# Side-chain changes in a minibinder against a prolyl 4-hydroxylase domain protein

The surface covered by the binder consisted of a largely nonpolar helix face, neighbouring loops and the ends of nearby strands. It belonged to a Chromatiaceae protein containing a prolyl 4-hydroxylase alpha subunit Fe(2+) 2OG dioxygenase domain. The 68-residue minibinder met it with an N-terminal loop, two helices and their connecting loop. All structures and outcomes here were computed, and no affinity was measured.

Target sequence: MAVDRSKQKAVDDHDDNLINIAWLPHSDCINRLLASAFVELTDADFKRRSHFIDGRFENLYVEQDRLPGLSSVLQFALNQAGRVLHIEPNRLRIGFWLNAMEPGESTSVHSHEENDELLSGVYYVSVPRKSGNLVFHDGPLPRYFCPKPGMMLFFPPDLPHAVEQNQSKRLRLSVAFNIGLGA

Starting binder: MRGDSDEDAVFEPLNPDELRQLIETIKQKRRDGEIDAEEYRDLMAAVLEELARAEARDRRRRRRRRRR

Predicted structure:
Amino acid sequence: MAVDRSKQKAVDDHDDNLINIAWLPHSDCINRLLASAFVELTDADFKRRSHFIDGRFENLYVEQDRLPGLSSVLQFALNQAGRVLHIEPNRLRIGFWLNAMEPGESTSVHSHEENDELLSGVYYVSVPRKSGNLVFHDGPLPRYFCPKPGMMLFFPPDLPHAVEQNQSKRLRLSVAFNIGLGA
Amino acid sequence: MRGDSDEDAVFEPLNPDELRQLIETIKQKRRDGEIDAEEYRDLMAAVLEELARAEARDRRRRRRRRRR
């Protein structure tokens, strides 16, 4: 029996570190397309890379139209962010990048507060078993979370977080994003 | 019971036959009312774009085979 756990993880709206959870409709189809297209990317497809840690770039940047299905992910993110922020989605903009973690890789502690961003989030394409928990460092003890494919998380841009080492034999892939006021 | 392989993406290129099967799945979802017209257009556009890439890969593989 499947139970919707998204509302159980939400704390009341008085908590500064609220995490909002949403599920992308038809994510099985979209994730198959994203994974198929991702494996075909070459160096020429990456317009920028950043966050060089331990011999790799953690953040990978591609044009939105290079990955079939990505537009649906980003539009869903804008719509959900509009609900969370109480702002019309057409007044928002979104910037995104990819996080790809091969077996043995991790993502270092960071936050997304580099600009006047209003909301940050992550959409999960692939999260194999043992591929690493998301770890929030917003208090005296770390909080651990194991997201699922098709899940989209939203959190404050200043919330520090990391991803544990991928101990699986498969790729962990996500689409990270920041949302702010648009032009 | 949910299996990990059923929920996790497979990082292999979809071949044209697999993409054509996905097209038929999307058409069936539209007929059954599981997706609306806008969702159908968006999914179909995405899968057709990937199909064009997959067909191009197959043509390159056939040309390399013939050169052997």
């Amino acid at each position: 029996m499947a139970v919707d756990r998204s509302k159980q993880k939400a704390v009341d709206d008085h908590d500064d570190n609220l995490i909002n959870i949403a599920w992308l409709p038809h994510s099985d189809c979209i994730n198959r397309l994203l994974a198929s297209a991702f494996v075909e990317l070459t160096d020429a497809d990456f317009k920028r890379r950043s966050h060089f840690i331990d011999g790799r770039f953690e953040n990978l940047y591609v044009e939105q139209d290079r990955l079939p299905g990505l537009s649906s992910v980003l539009q869903f993110a804008l719509n959900q962010a509009g609900r969370v922020l109480h702002i019309e989605p057409n007044r928002l903009r979104i910037g995104f990048w990819l996080n790809a973690m091969e077996p043995g890789e991790s993502t270092s502690v960071h936050s997304h507060e580099e600009n006047d961003e209003l909301l940050s989030g992550v959409y999960y394409v692939s999260v194999p078993r043992k591929s690493g928990n998301l770890v929030f460092h917003d208090g005296p003890l770390p909080r651990y979370f194991c997201p699922k494919p098709g899940m989209m998380l939203f959190f404050p841009p200043d919330l520090p977080h990391a991803v544990e080492q991928n101990q699986s034999k498969r790729l962990r892939l996500s689409v990270a994003f920041n949302i702010g006021l648009g032009a | 019971m949910r299996g990990d392989s059923d929920e996790d993406a497979v990082f292999e290129p979809l071949n044209p036959d697999e993409l054509r099967q996905l097209i038929e799945t999307i058409k069936q979802k539209r007929r059954d009312g599981e997706i609306d017209a806008e969702e159908y257009r968006d999914l179909m556009a995405a899968v057709l774009e990937e199909l064009a890439r997959a067909e191009a890969r197959d043509r390159r593989r056939r040309r390399r085979r013939r050169r052997r």

Each mutant was made from, and compared with, the current lead, the best design up to that point.

## E to W at position 49, R to G at position 57

This mutant was predicted to bind far more weakly and had no reliable pose. Binder E49 had rested on target P68, and R57 had formed a salt bridge with target E40. Glycine cannot make that bridge and tends to destabilize helices.

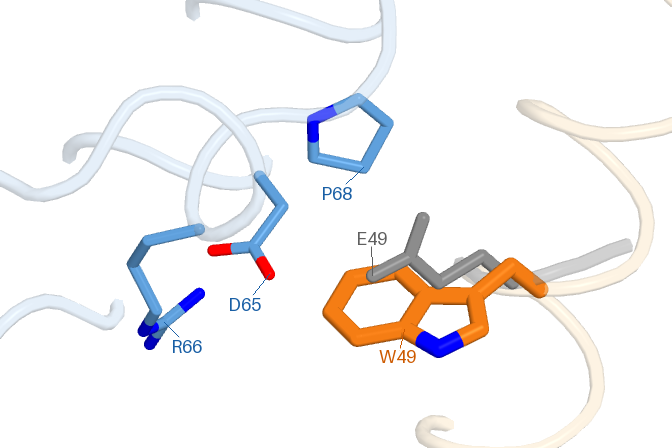
E to W at position 49 near target D65, R66 and P68, with the old side chain gray, the new orange and the target's residues blue. In every panel, a dashed line is a polar contact in that particular model; a bond that most other predictions lack is treated as absent in the text.

## F to L at position 11, L to S at position 14

The pair was inferior by the score, with an uncertain placement. Binder F11 had lain among target A35, F38, S126, L171 and L173, while L14 packed against target S36 and hydrogen-bonded to it through the backbone. Either change could have reduced nonpolar packing.

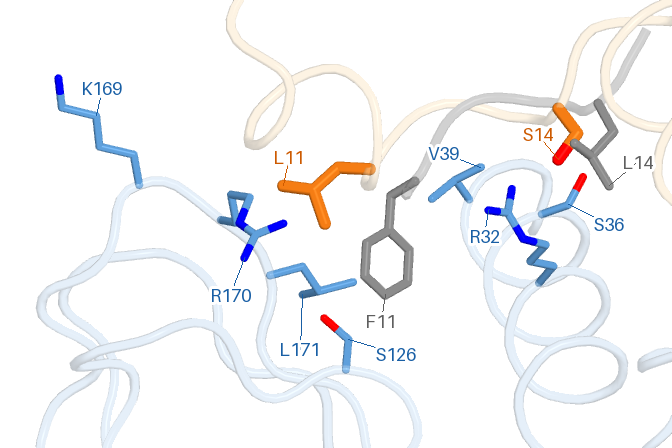
F to L at position 11 and L to S at position 14, near target S36, S126 and L171.

## D to N at position 8, F to S at position 11

Predicted binding was essentially unchanged. Binder N8 grazed target K169 instead of the loop around V127, and S11 only brushed target V39 and L171. The contacts did not explain why losing the ring cost so little.

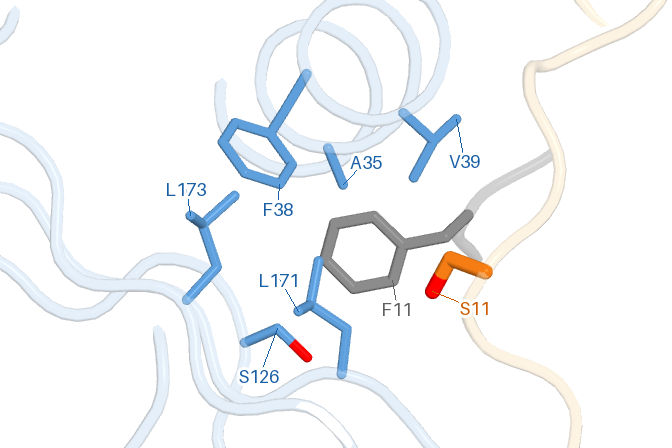
F to S at position 11, with target A35, F38, L171 and L173.

## L to V at position 43, R to W at position 53

These changes were predicted to impair binding and left the pose unresolved. Binder L43 had reached target H26 and I30, perhaps too far for valine. Tryptophan removed the like-charge pairing of binder R53 with target R66, but added considerable bulk.

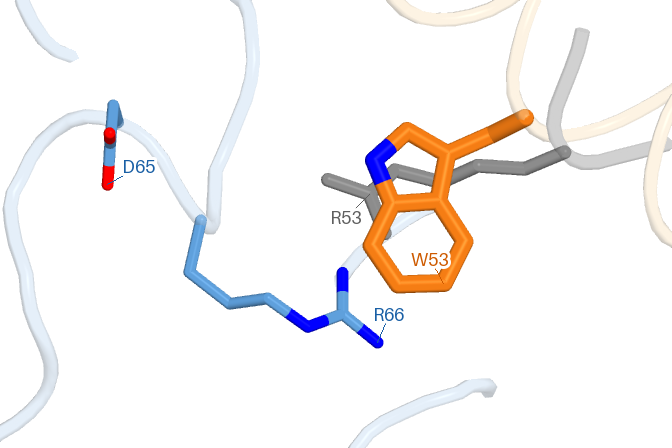
R to W at position 53 beside target D65 and R66.

## E to D at position 50

A weaker binder was expected from this single change, and no dependable pose emerged. Binder E50 had packed against target L33 and hydrogen-bonded to S36. Aspartate may have held its charge too close to the helix to suit that partly nonpolar site.

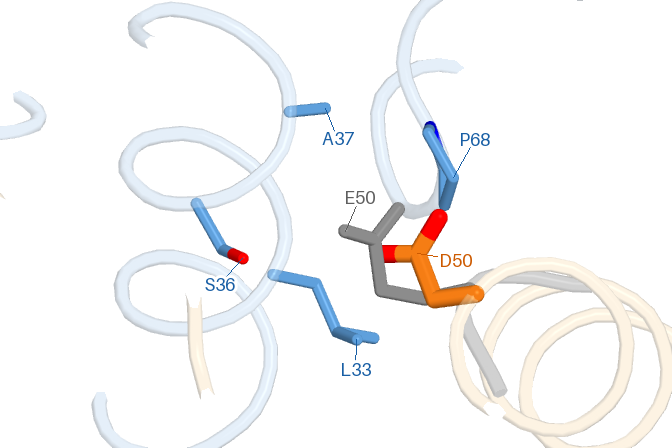
E to D at position 50 near target L33 and S36.

## A to V at position 46, V to K at position 47

The mutant was far inferior by the score and could not be placed with confidence. Binder A46 had sat against target P68, and V47 against target L33. Valine may have crowded the first contact, while lysine brought charge to the second.

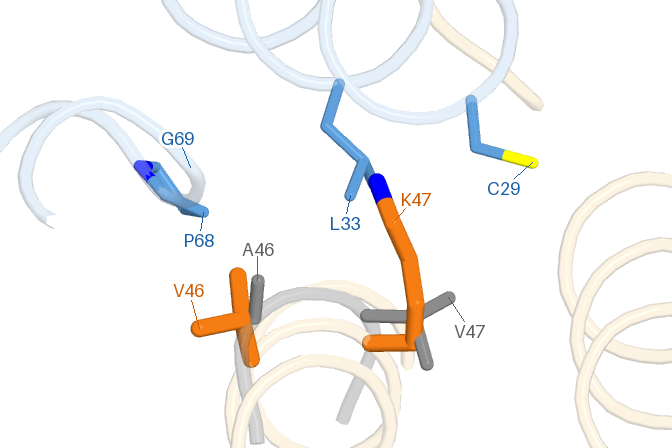
A to V at position 46 and V to K at position 47, overlaid on the earlier pose near target L33 and P68.

## D to L at position 4, R to M at position 53

Weaker binding was predicted, without a trustworthy pose. Binder D4 had made no stable contact, whereas R53 had packed against target R66. Removing that like charge did not suffice to improve the design.

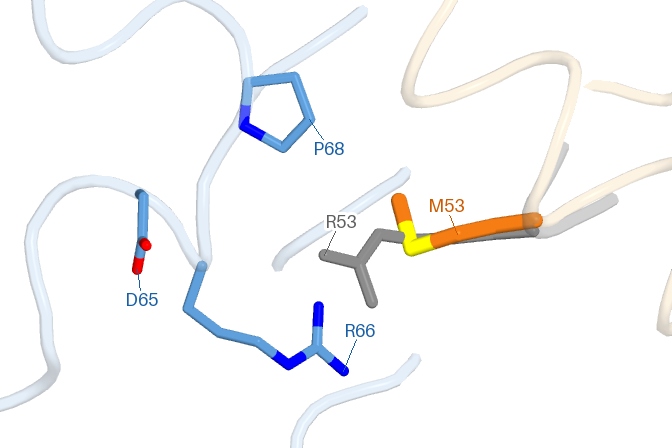
R to M at position 53 near target D65, R66 and P68.

## D to N at position 42, E to N at position 50

By the score, this mutant was about level with the current lead. Binder position 42 still skimmed target S72. Binder N50 kept the packing on target L33 but lost the hydrogen bond to S36, while R53 gained one to the target R66 backbone. Since asparagine resembles aspartate in size, shortening alone probably did not explain the aspartate result.

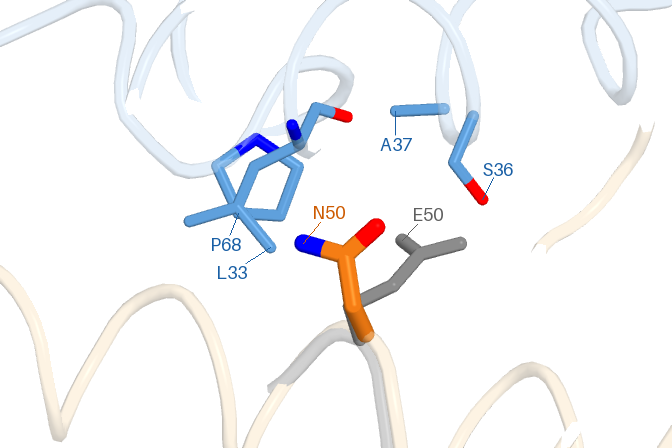
E to N at position 50 near target L33 and S36.

## V to P at position 10, K to R at position 29

This mutant was predicted to bind more tightly and became the current lead. Binder K29 had only grazed target C29, but R29 formed a salt bridge with target D28, a plausible source of the gain. Binder P10 gave up a faint contact with target A35, though it may have stiffened the loop. Binder D8 gained packing on target K169, and F11 lost it on target F38 and L173.

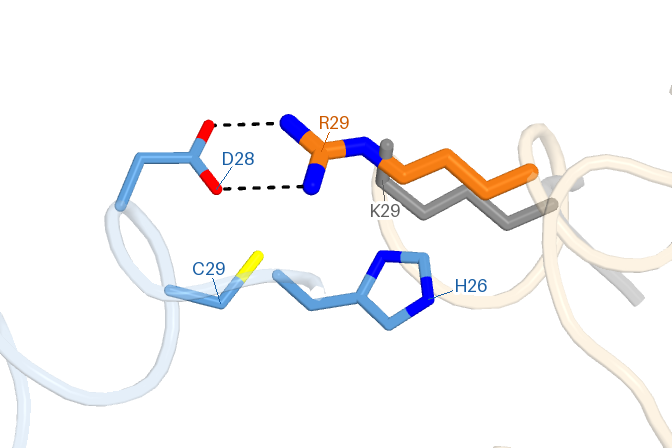
K to R at position 29 beside target H26, D28 and C29.

## E to D at position 7, E to W at position 49

The score placed this pair below the current lead. Binder E7 had made a backbone hydrogen bond to target R170, whereas D7 lay against target R129. Binder W49 left target P68 and scarcely reached D65, and D8 lost target K169.

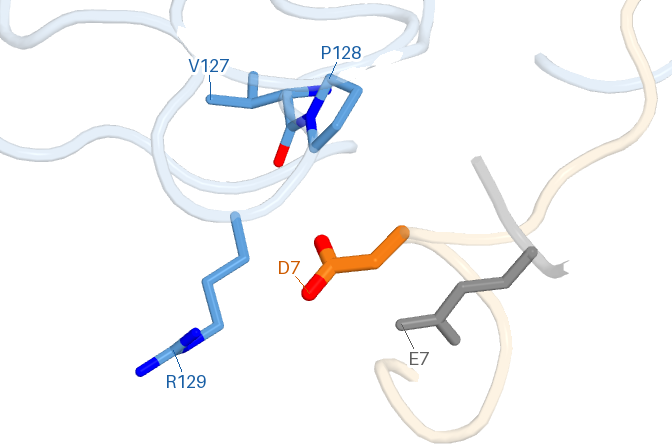
E to D at position 7 near target V127, P128 and R129, with the old binder overlaid on the new pose.

## A to P at position 9, E to Q at position 49

Together these changes were predicted to improve binding, and both were carried forward. Binder A9 had hardly met target R170, but in a shifted pose P9 nestled against target N31, R32, A35, V125 and S126. Binder D8 now packed on target S126 and V127 and hydrogen-bonded to the V127 backbone, while E7 lost its bond to R170. Binder Q49 traded target P68 for a glancing contact with D65, so the compact proline ring seemed the likelier contributor.

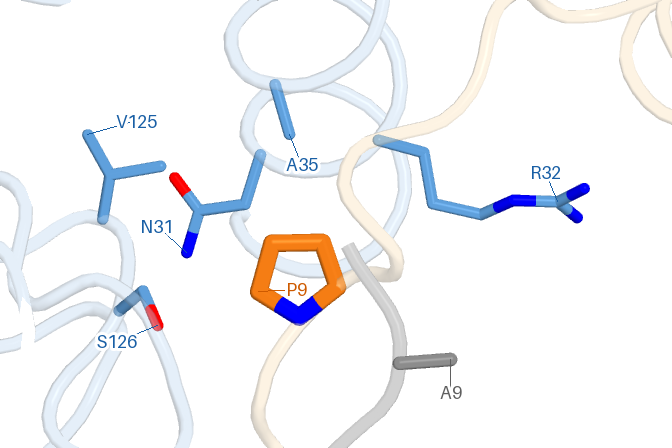
A to P at position 9 among target N31, R32, A35, V125 and S126, with the old binder overlaid on the new pose.

## E to D at position 34, V to Q at position 47

This was expected to be a much weaker binder, and its placement was unreliable. The backbone of binder E34 had hydrogen-bonded to target H26. Glutamine, like lysine earlier, replaced the binder valine facing target L33 with a polar group, suggesting a need for nonpolar packing there.

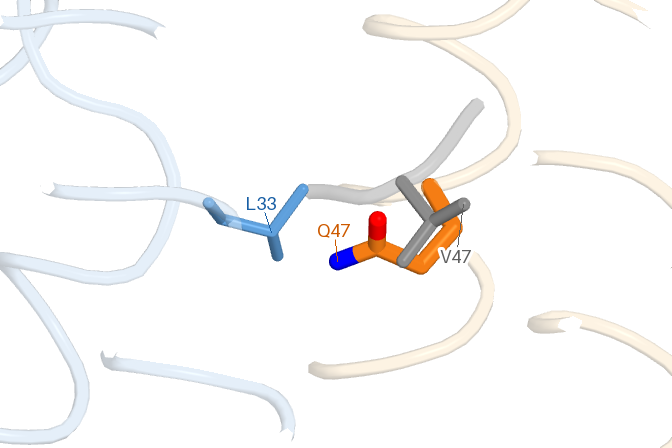
V to Q at position 47, overlaid on the earlier pose beside target L33.

## F to L at position 11, E to G at position 50

The mutant was predicted to bind more weakly. Of the phenylalanine's target partners, binder L11 retained only L171, and G50 lost target L33, merely brushing P68. The pose shifted, and binder D8 moved from target S126 and V127 to R170.

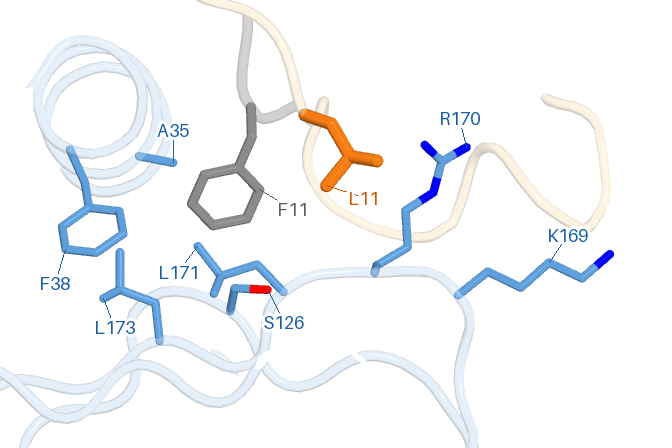
F to L at position 11 among target A35, F38, L171 and L173.

## D to N at position 8

On its own, this change was superior by the score and gave the next lead. Binder N8 kept the aspartate's packing on target S126, V127 and P128 and its hydrogen bond to the V127 backbone. Binder P9 lost target R32, and R57 lost its salt bridge to target E40. The contacts thus did not explain the gain, although a neutral amide may be easier to bury.

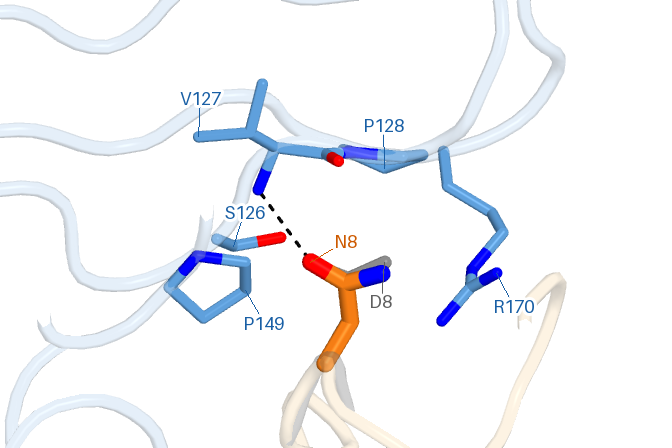
D to N at position 8 beside target S126, V127 and P128.

## L to T at position 14, L to R at position 22

A large loss of binding was predicted, and no credible pose was found. Binder L14 had covered target R32 and S36, and L22 had covered target C29 and L33. A smaller polar residue and a charged one probably suited this helix face poorly.

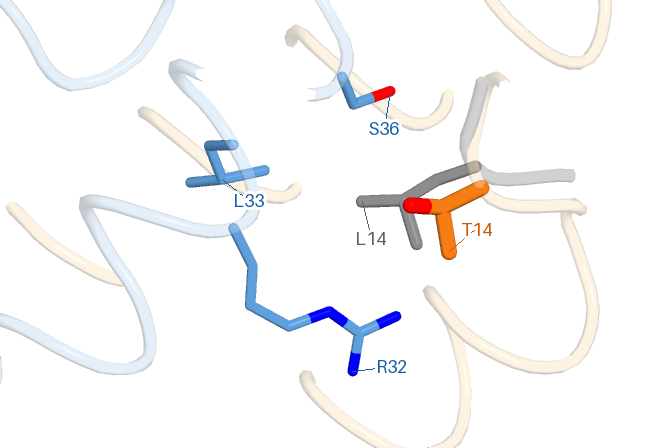
L to T at position 14, overlaid on the earlier pose near target R32, L33 and S36.

## I to L at position 35, A to P at position 52

The mutant was expected to be a stronger binder and replaced the current lead. Binder L35 lay against target H26 as isoleucine had, and position 52 still made no lasting contact. Target L33 gained binder L14 as a partner and lost E50. These small rearrangements offered no clear explanation.

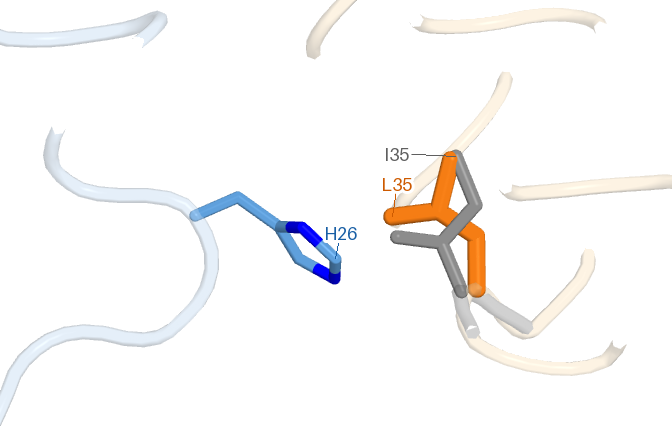
I to L at position 35 beside target H26.

## F to D at position 11, R to M at position 53

This combination was predicted to impair binding. Binder D11 abandoned the phenylalanine's largely nonpolar site for a salt bridge with target R170, and binder D6 lost its own bridge to that residue. Binder P9 gained a backbone hydrogen bond to R170, but P10 lost its packing on target R32, and M53 made no persistent contact.

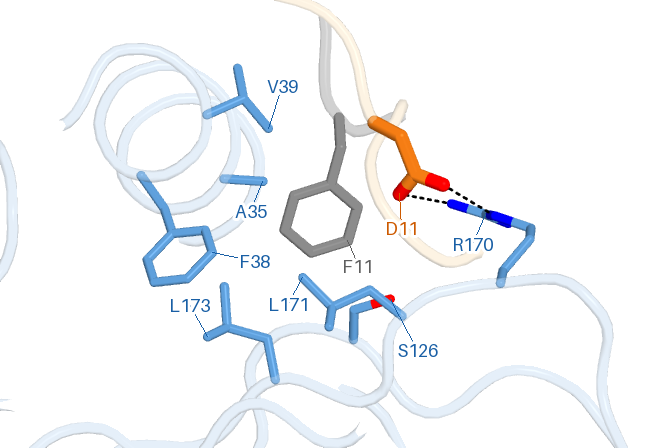
F to D at position 11 near target F38, R170, L171 and L173.

## The overall best design

The best design carried N8, P9, P10, R29, L35, Q49 and P52. It was far superior to the start by the score, and its interface was modelled with confidence.

Final binder: MRGDSDENPPFEPLNPDELRQLIETIKQRRRDGELDAEEYRDLMAAVLQELPRAEARDRRRRRRRRRR

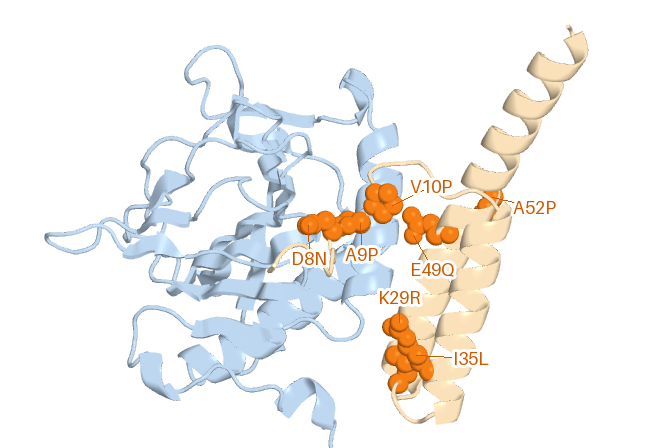
The final complex, with the target pale blue, the binder pale orange and side chains that differ from the start as orange spheres.

## What the predictions favored

The predictions favored nonpolar cover for the target helix around C29, I30 and L33, supplied by binder L14, L22, L43 and V47, with small A46 against target P68. In the binder's N-terminal loop, they favored neutral N8 at the target V127 backbone and compact P9 between target A35 and V125. Binder F11 suited the site around target F38, L171 and L173, although one serine mutant was tolerated. At the edges, the favored design paired binder R29 with target D28 and binder D6 with target R170.

The predictions argued against polar or charged residues at binder positions 14, 22 and 47, tryptophan at 49, aspartate at 50, and methionine or tryptophan at 53. Only the preferences for asparagine over aspartate at 8 and glutamate over aspartate at 50 came from isolated changes, so the others remained inferences.